Scientist: The target is a DUF177 domain-containing protein from unclassified Eubacteriales.

Target sequence: MIINISDLMKRSNVDSINIDFEDKIDIIEICGKIIKILEPIKVTGIITTDGEIANFIGEATLKFQTECDRCINDYVSTFIMKMEEKFTNDSYSDDETEYYQMNDNKIDFTPVINHNLHMSMPMKFLCSEDCKGIINRGEIDTNEFSPFAKLNKMFKNQGGR

Starting minibinder: PSLEEIAREYFREFILYILKQPDDESILNGLFELLKEIGLNEYFYDMVVDVISNIIDELEDPELKKKAKKIRIWFKKMYKNAVEQANQ

The two are predicted to dock like this:
Amino acid sequence: MIINISDLMKRSNVDSINIDFEDKIDIIEICGKIIKILEPIKVTGIITTDGEIANFIGEATLKFQTECDRCINDYVSTFIMKMEEKFTNDSYSDDETEYYQMNDNKIDFTPVINHNLHMSMPMKFLCSEDCKGIINRGEIDTNEFSPFAKLNKMFKNQGGR
Amino acid sequence: PSLEEIAREYFREFILYILKQPDDESILNGLFELLKEIGLNEYFYDMVVDVISNIIDELEDPELKKKAKKIRIWFKKMYKNAVEQANQ
Repeated sequence: MIINISDLMKRSNVDSINIDFEDKIDIIEICGKIIKILEPIKVTGIITTDGEIANFIGEATLKFQTECDRCINDYVSTFIMKMEEKFTNDSYSDDETEYYQMNDNKIDFTPVINHNLHMSMPMKFLCSEDCKGIINRGEIDTNEFSPFAKLNKMFKNQGGR
Repeated sequence: PSLEEIAREYFREFILYILKQPDDESILNGLFELLKEIGLNEYFYDMVVDVISNIIDELEDPELKKKAKKIRIWFKKMYKNAVEQANQ
């Protein structure tokens, strides 16, 4: 979805732009796990500016289907993801902040949404908080054979497994 | 070598692999996998951030250096999101 913010950037009587759109992202893959997005992603929020940098604050709501990590059944869930992102027309760098490039005050939100989906997804996909799984799930777990699993056991100081 | 040196070398090789990925999704998937391996362990988190920072300092190619800085930003954001989710 491309959003034109020229009125915000160029006009002194425009303090903010309300964002309310849908973006079609059908599937994401995270570490081999397929996550099917069942409906267009609803994005809401506000864009403000200091004159050079546009700042988006909002959220994205999606309905997804994936396989439960414990019971392997397909399930559907709703996910709400908070987003805060910065945009510039110019070349601008900062060691601690990523700025997305605008093209003549136009923002393409699709790559921004896709990046945030990858950064905000839970580490475990469970059909319910109290999912018991299927019998003998521990017998299928091959994490014991990972070179990092060996190192992690050596460094048991604050948590992890 | 010490256990810390072993872990740092593992993380270094992992970050170098991520740096070679051709697109943003592959980079983010690599970072997500690394996050899953360390979990919410702050000691390993600090070590990974330090390893990325050292790689940034060693790189001479401005484009690769910029890519590594983006990777550091994304890893920190991904870890912060995971910590916030765990505290809810």

Every structure and outcome we discuss is a computational prediction, not a measurement.

What does Phe44→Arg do? This phenylalanine, in the binder's third helix, rests against the target's Phe148 and Phe155.

Colleague: It is predicted to be very harmful, and the binder no longer has a reliable placement. Putting a charge between aromatic rings may cost packing that this sequence depends on. The starting design remains the parent sequence.

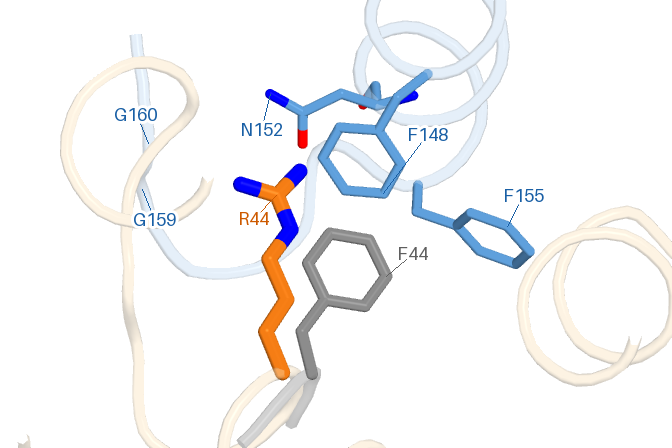
Phe44→Arg overlaid on the parent's pose near target Phe148 and Phe155, with the old side chain gray, the new one orange and target residues blue. Each close-up shows one of several predicted models, with close polar atoms joined by dashes; the text goes by what most predictions agree on, which may be fewer bonds.

Scientist: What about Glu4→Gln/Glu37→Tyr? Glu4, in the binder's first helix, grazes target Phe155, and Glu37, in the second, lies against Phe148.

Colleague: Predicted affinity hardly moves, so neither is kept. Neither new residue holds a steady contact, and binder Phe44 loses target Phe148. Offering an aromatic ring near another does not ensure that they pack.

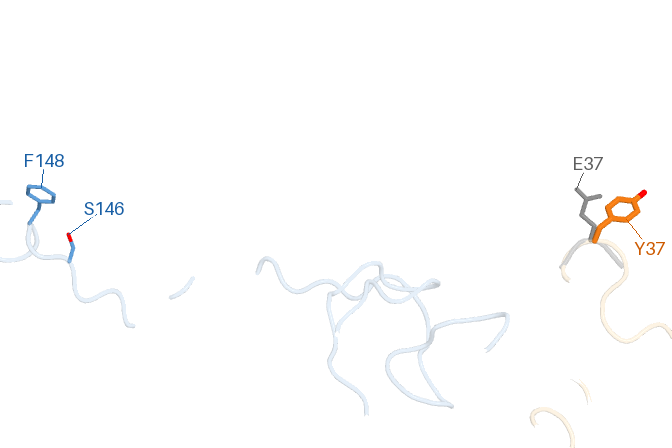
Glu37→Tyr with target Ser146 and Phe148.

Scientist: And Asp24→Met? In the binder's second helix, the aspartate touches target His115 and hydrogen-bonds to it.

Colleague: The modelled interaction gets weaker. Methionine still touches His115 but loses the hydrogen bond. Binder Trp74 also loses target Glu98 and His115, although binder Lys70 gains a salt bridge to Glu98. The short acidic side chain probably helps organize this corner, and it stays.

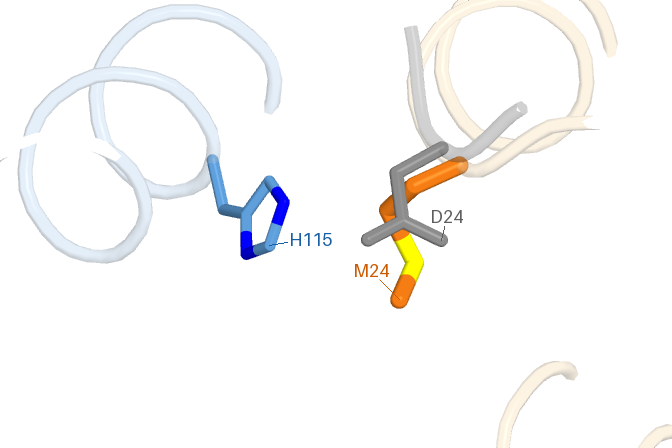
Asp24→Met with target His115.

Scientist: Further along that helix, binder Lys36 lies against target Met123. How does Lys36→Trp fare?

Colleague: It is predicted to be harmless, with no gain worth keeping. Tryptophan still meets Met123, and binder Ala82 joins it, but contacts with target Ile30, His118 and Pro122 slip. These shifts may cancel out.

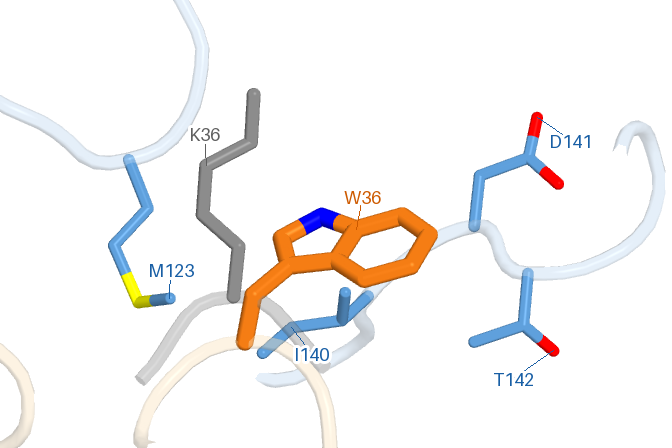
Lys36→Trp with target Met123, Ile140, Asp141 and Thr142.

Scientist: Trp74, in the binder's fourth helix, hydrogen-bonds to target Glu98 and nestles against Glu98, His115 and Met119. What happens with Trp74→Thr?

Colleague: Predicted affinity falls sharply. Threonine reaches only Met119, and binder Asp24 and Glu25 lose target His115 and His118. New contacts elsewhere don't compensate. The indole offers a broad surface and a hydrogen-bond donor together, which a small side chain presumably cannot replace.

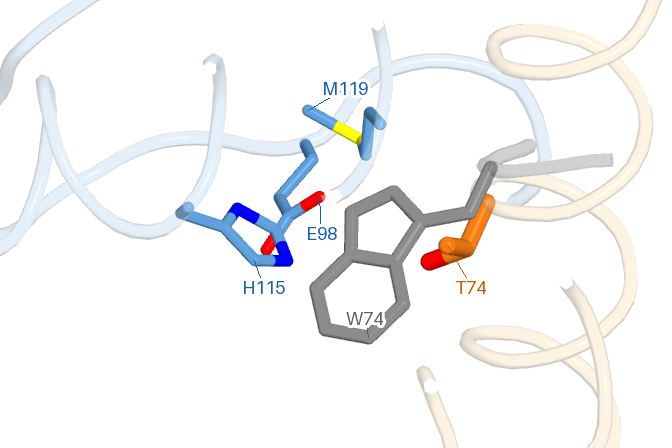
Trp74→Thr with target Glu98, His115 and Met119.

Scientist: Consider Leu3→Ala/Phe32→Trp. Binder Leu3 touches target Met154 and Phe155, while Phe32, in the second helix, sits against Ile30, Cys31 and Pro122.

Colleague: That design is predicted to bind much worse, and its position on the target becomes uncertain. Alanine may give up useful packing, or tryptophan may crowd its site, but the pair doesn't tell us which matters.

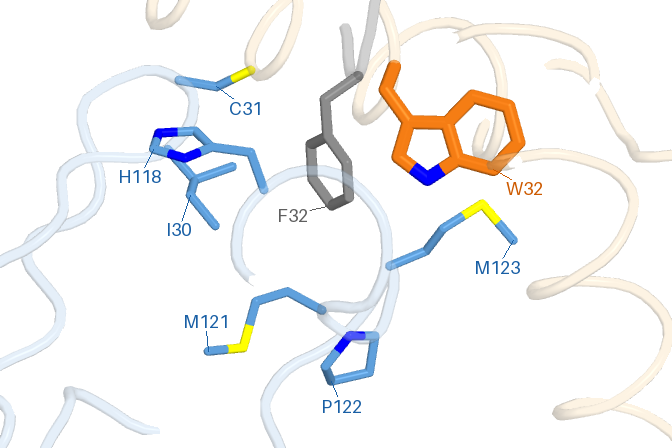
Phe32→Trp overlaid on the parent's pose, with target Ile30, Cys31, His118 and Met121 to Met123.

Scientist: Arg72, in the binder's fourth helix, only brushes target Asp95. What does Arg72→Val give?

Colleague: A far weaker modelled interaction, with no dependable pose. So faint a contact doesn't explain that. Valine is a poor helix former and removes a positive charge near an acidic target loop, but either cause is conjecture.

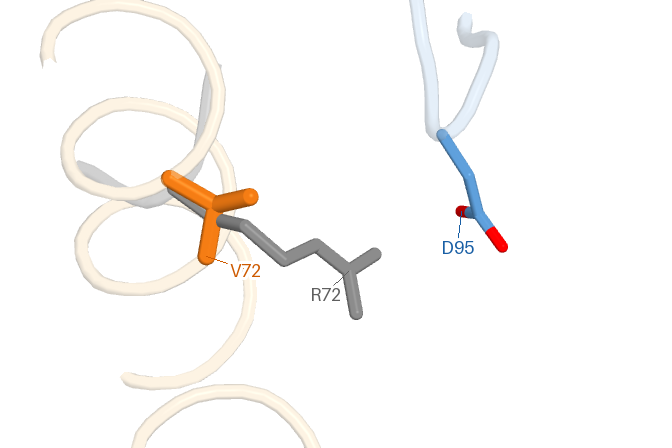
Arg72→Val overlaid on the parent's pose beside target Asp95.

Scientist: How about Ile38→Trp? This residue of the binder's second helix just reaches target Phe148.

Colleague: The design is predicted to bind about as well as the parent sequence, which stays. Tryptophan spreads over target Phe148, Leu151, Asn152 and Phe155, and other binder residues pick up Phe155 and Gln158. Yet contacts with Pro122 and Met123 go, as does that of binder Phe44 with Phe148. The bulk seems to redistribute packing without improving it.

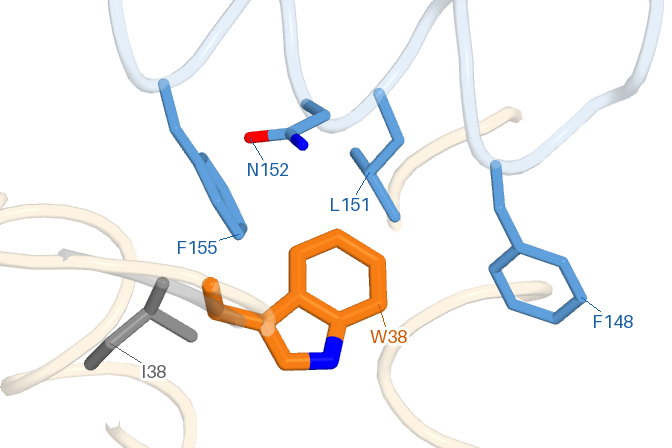
Ile38→Trp with target Phe148, Leu151, Asn152 and Phe155.

Scientist: Take Glu25→Ser/Gln85→Val. Binder Glu25 leans on target His118, and Gln85, late in the fourth helix, hydrogen-bonds to the backbone of Ser120.

Colleague: Predicted affinity is essentially unchanged, and the pair is set aside. Serine scarcely meets His118 and valine has no stable contact. The binder shifts, and its Asn29 hydrogen-bonds to target His118, which may offset the losses.

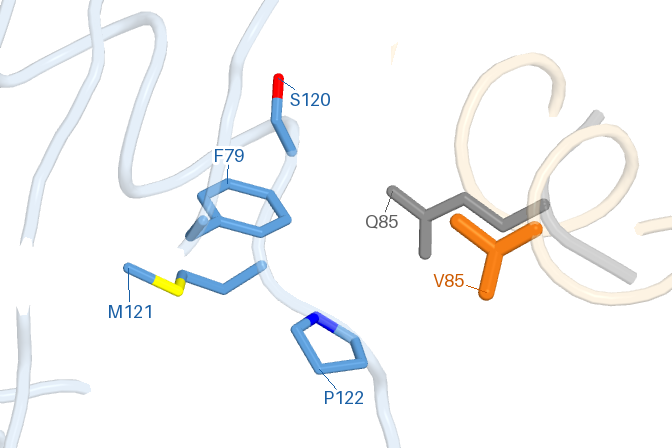
Gln85→Val with target Phe79, Ser120, Met121 and Pro122.

Scientist: And Trp74→Asn/Ala82→Met? Binder Trp74 has its contacts with target Glu98, His115 and Met119, while Ala82, on the same helix, skims Met123.

Colleague: Together they are predicted to be severely harmful, leaving no trustworthy pose. Losing the indole is a plausible cause, given the threonine result, though the methionine could contribute too.

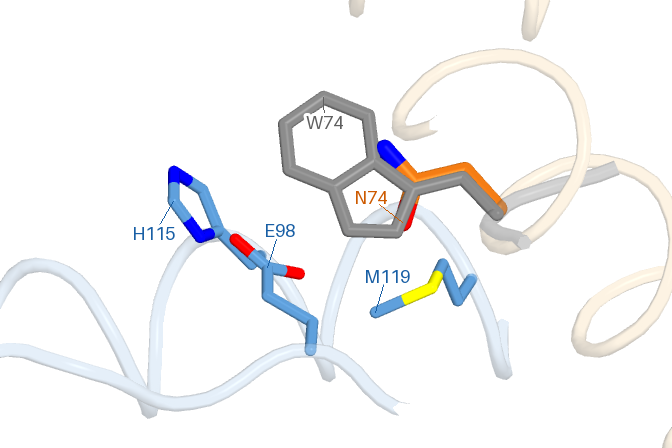
Trp74→Asn overlaid on the parent's pose, with target Glu98, His115 and Met119.

Scientist: Asn29, in the binder's second helix, hydrogen-bonds to the backbone of target Glu29 and touches Ile30. What comes of Asn29→His?

Colleague: The modelled interaction is about as strong as before, so asparagine stays. Histidine preserves both contacts and adds target Cys31, while binder Phe44 loses Phe148. Either polar side chain appears able to serve this stretch of backbone.

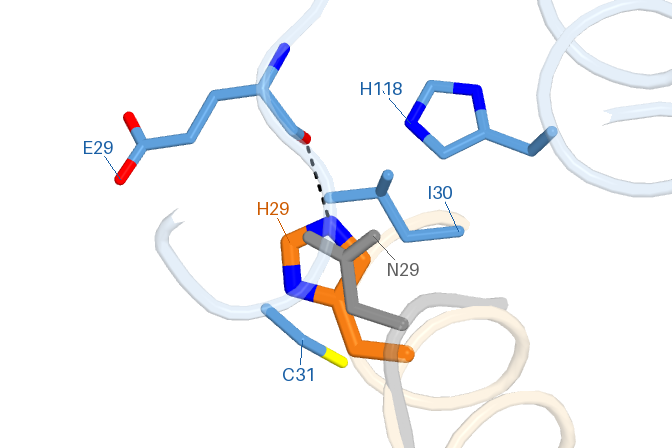
Asn29→His with target Glu29, Ile30, Cys31 and His118.

Scientist: What of Phe11→Tyr/Ile38→Gln? Phe11, in the binder's first helix, presses on target Phe148, which Ile38 only grazes.

Colleague: The pair is predicted to be harmless but no help, and isn't retained. Both new residues contact Phe148, and binder Ala82 gains target Met123. Tyrosine keeps the aromatic ring, which probably preserves the packing.

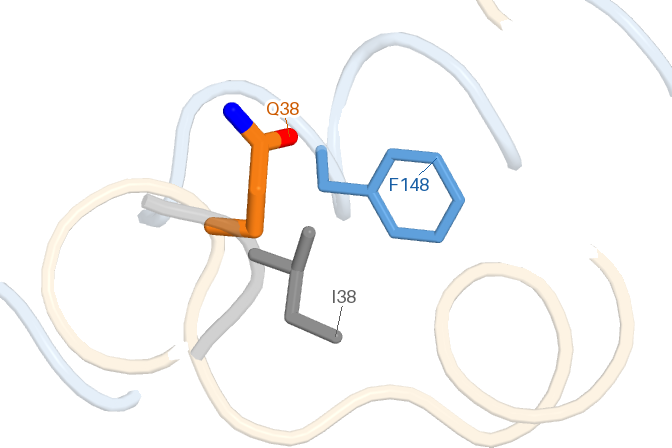
Ile38→Gln beside target Phe148, with the old binder overlaid on the new pose.

Scientist: Lys77, in the binder's fourth helix, forms a salt bridge with target Glu85 and lies against Met119. What does Lys77→Arg do?

Colleague: This design is predicted to bind more tightly and becomes the parent sequence. Arginine keeps the same partners, so the contacts alone don't explain the gain. Its flat guanidinium group, with more hydrogen-bond donors, may engage the glutamate better.

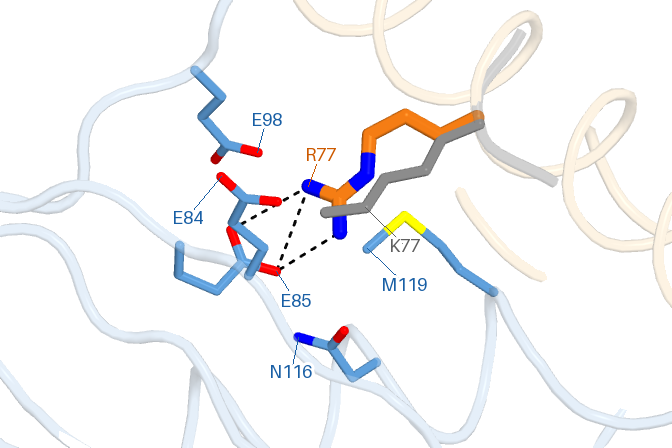
Lys77→Arg with target Glu84, Glu85, Glu98, Asn116 and Met119.

Scientist: In that parent, binder Glu37 is only loosely in touch with target Pro147 and Phe148. What about Glu37→Gln?

Colleague: Predicted affinity stays level, and the parent sequence stands. Glutamine brushes target Phe148 and Asn152, and binder Leu3 loses Phe155. The negative charge here seems to matter little.

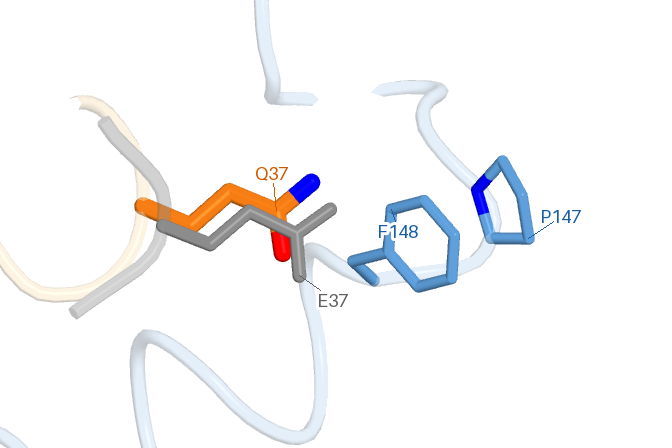
Glu37→Gln with target Pro147 and Phe148.

Scientist: And Ile6→Leu, in the binder's first helix? In this parent, the isoleucine has no consistent target contact.

Colleague: It is predicted to bind neither better nor worse, so it isn't adopted. Leucine finds no lasting partner either, and binder Phe44 loses target Phe148. Swapping similar hydrophobic residues at the margin probably changes little.

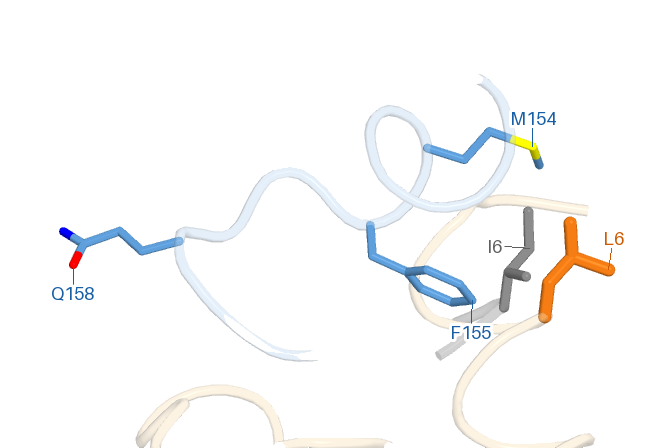
Ile6→Leu with target Met154, Phe155 and Gln158.

Scientist: How does Phe32→Arg/Glu37→Gln fare? Binder Phe32 now contacts target Ile30, Cys31, Pro122 and Met123, and Glu37 skims Pro147 and Phe148.

Colleague: Predicted affinity rises, and both mutations enter the parent sequence. Arginine still lies against target Ile30, Cys31 and Met123, and adds hydrogen bonds to the backbone of His118, Met121 and Pro122. Glutamine settles against Phe148, while binder Leu28, Leu40 and Phe44 lose target Met119, Met123 and Phe148, respectively. Since Glu37→Gln alone made no difference, arginine probably drives the gain, supplying donors for backbone carbonyls that phenylalanine cannot satisfy.

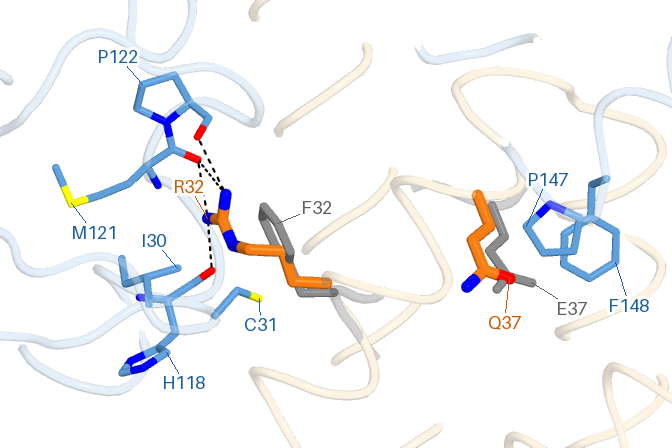
Phe32→Arg/Glu37→Gln with target Ile30, Cys31, His118, Met121, Pro122, Pro147 and Phe148.

Scientist: What does Phe44→Arg do in this parent, where binder Phe44 touches only target Phe155?

Colleague: Here it is predicted to be helpful, and it is carried forward. Arginine lies against Phe155, and binder Leu28 regains target Met119. Arginine can pair favorably with an aromatic face, and perhaps the intervening mutations secure the pose enough to accommodate it. The contacts don't fully explain the reversal, but the same mutation evidently depends on its background.

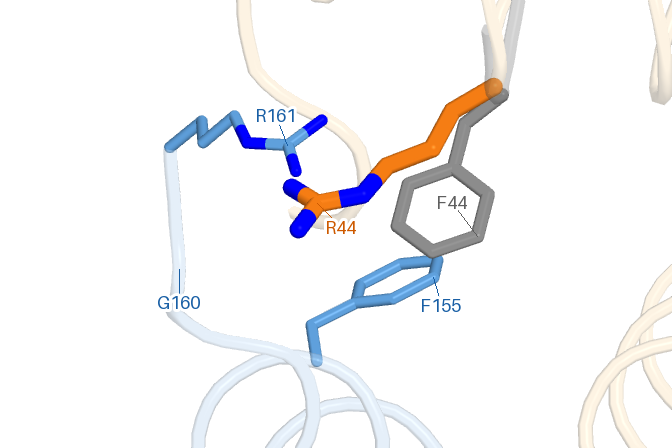
Phe44→Arg with target Phe155, Gly160 and Arg161, the old binder overlaid on the new pose.

Scientist: And Asp24→Arg? Binder Asp24 still touches target His115 and hydrogen-bonds to it.

Colleague: That design is predicted to bind more weakly, so aspartate stays. Arginine keeps His115 and adds a salt bridge to target Glu98 and a hydrogen bond to Tyr100. However, binder Lys70 loses Glu98, and binder Arg77 loses a hydrogen bond to target Asn116. Like methionine, this longer side chain may disturb its neighbors, so new bonds need not mean a better interface.

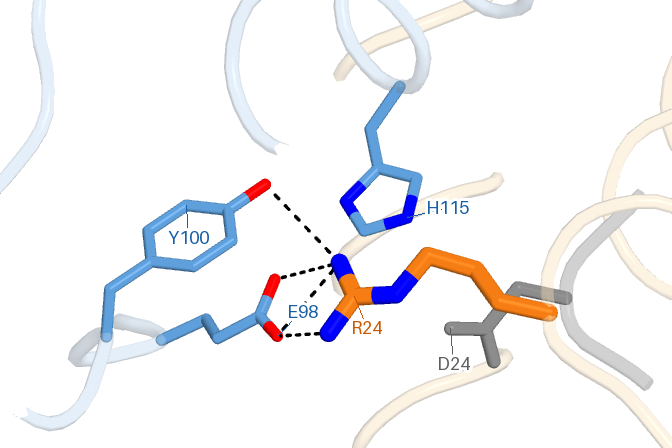
Asp24→Arg with target Glu98, Tyr100 and His115.

Scientist: Which design comes out best overall?

Colleague: The one carrying Phe32→Arg/Glu37→Gln/Phe44→Arg/Lys77→Arg. It is predicted to bind far better than the start, with a confidently modelled interface.

Its sequence: PSLEEIAREYFREFILYILKQPDDESILNGLRELLKQIGLNEYRYDMVVDVISNIIDELEDPELKKKAKKIRIWFKRMYKNAVEQANQ

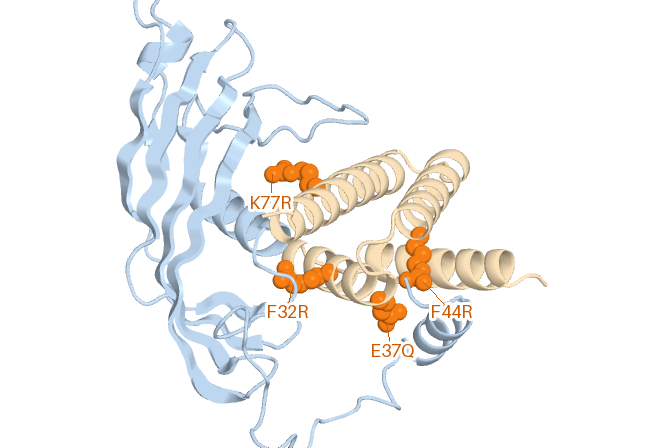
The whole final complex, with the target pale blue, the binder pale orange and side chains that differ from the start as orange spheres.

Scientist: So what does this target want from a binder?

Colleague: The predictions favor a firm hold on the target helix running from His115 to Ser120. On the binder, that means a large, hydrogen-bonding tryptophan at 74 and a short, acidic aspartate at 24. Hydrophobic Leu28 and Met78 and polar Asn81 support them, though none of those was varied.

They also favor arginine at binder position 32, to reach the target backbone from His118 to Pro122, and at 77, to meet Glu85 and Asn116. Binder Lys69 and Lys76 pair with the acidic target loop at Asp95 and Glu96. The first helix covers target Phe148, Leu151 and Met154 with hydrophobic side chains, while arginine at 44 suits Phe155, a benefit seen only with the other retained mutations present.

The predictions argue against shrinking binder Trp74, putting a long side chain at 24 or placing valine at 72. Extra bulk at 36 or 38 brings no predicted gain, so an added contact is best judged alongside what it displaces.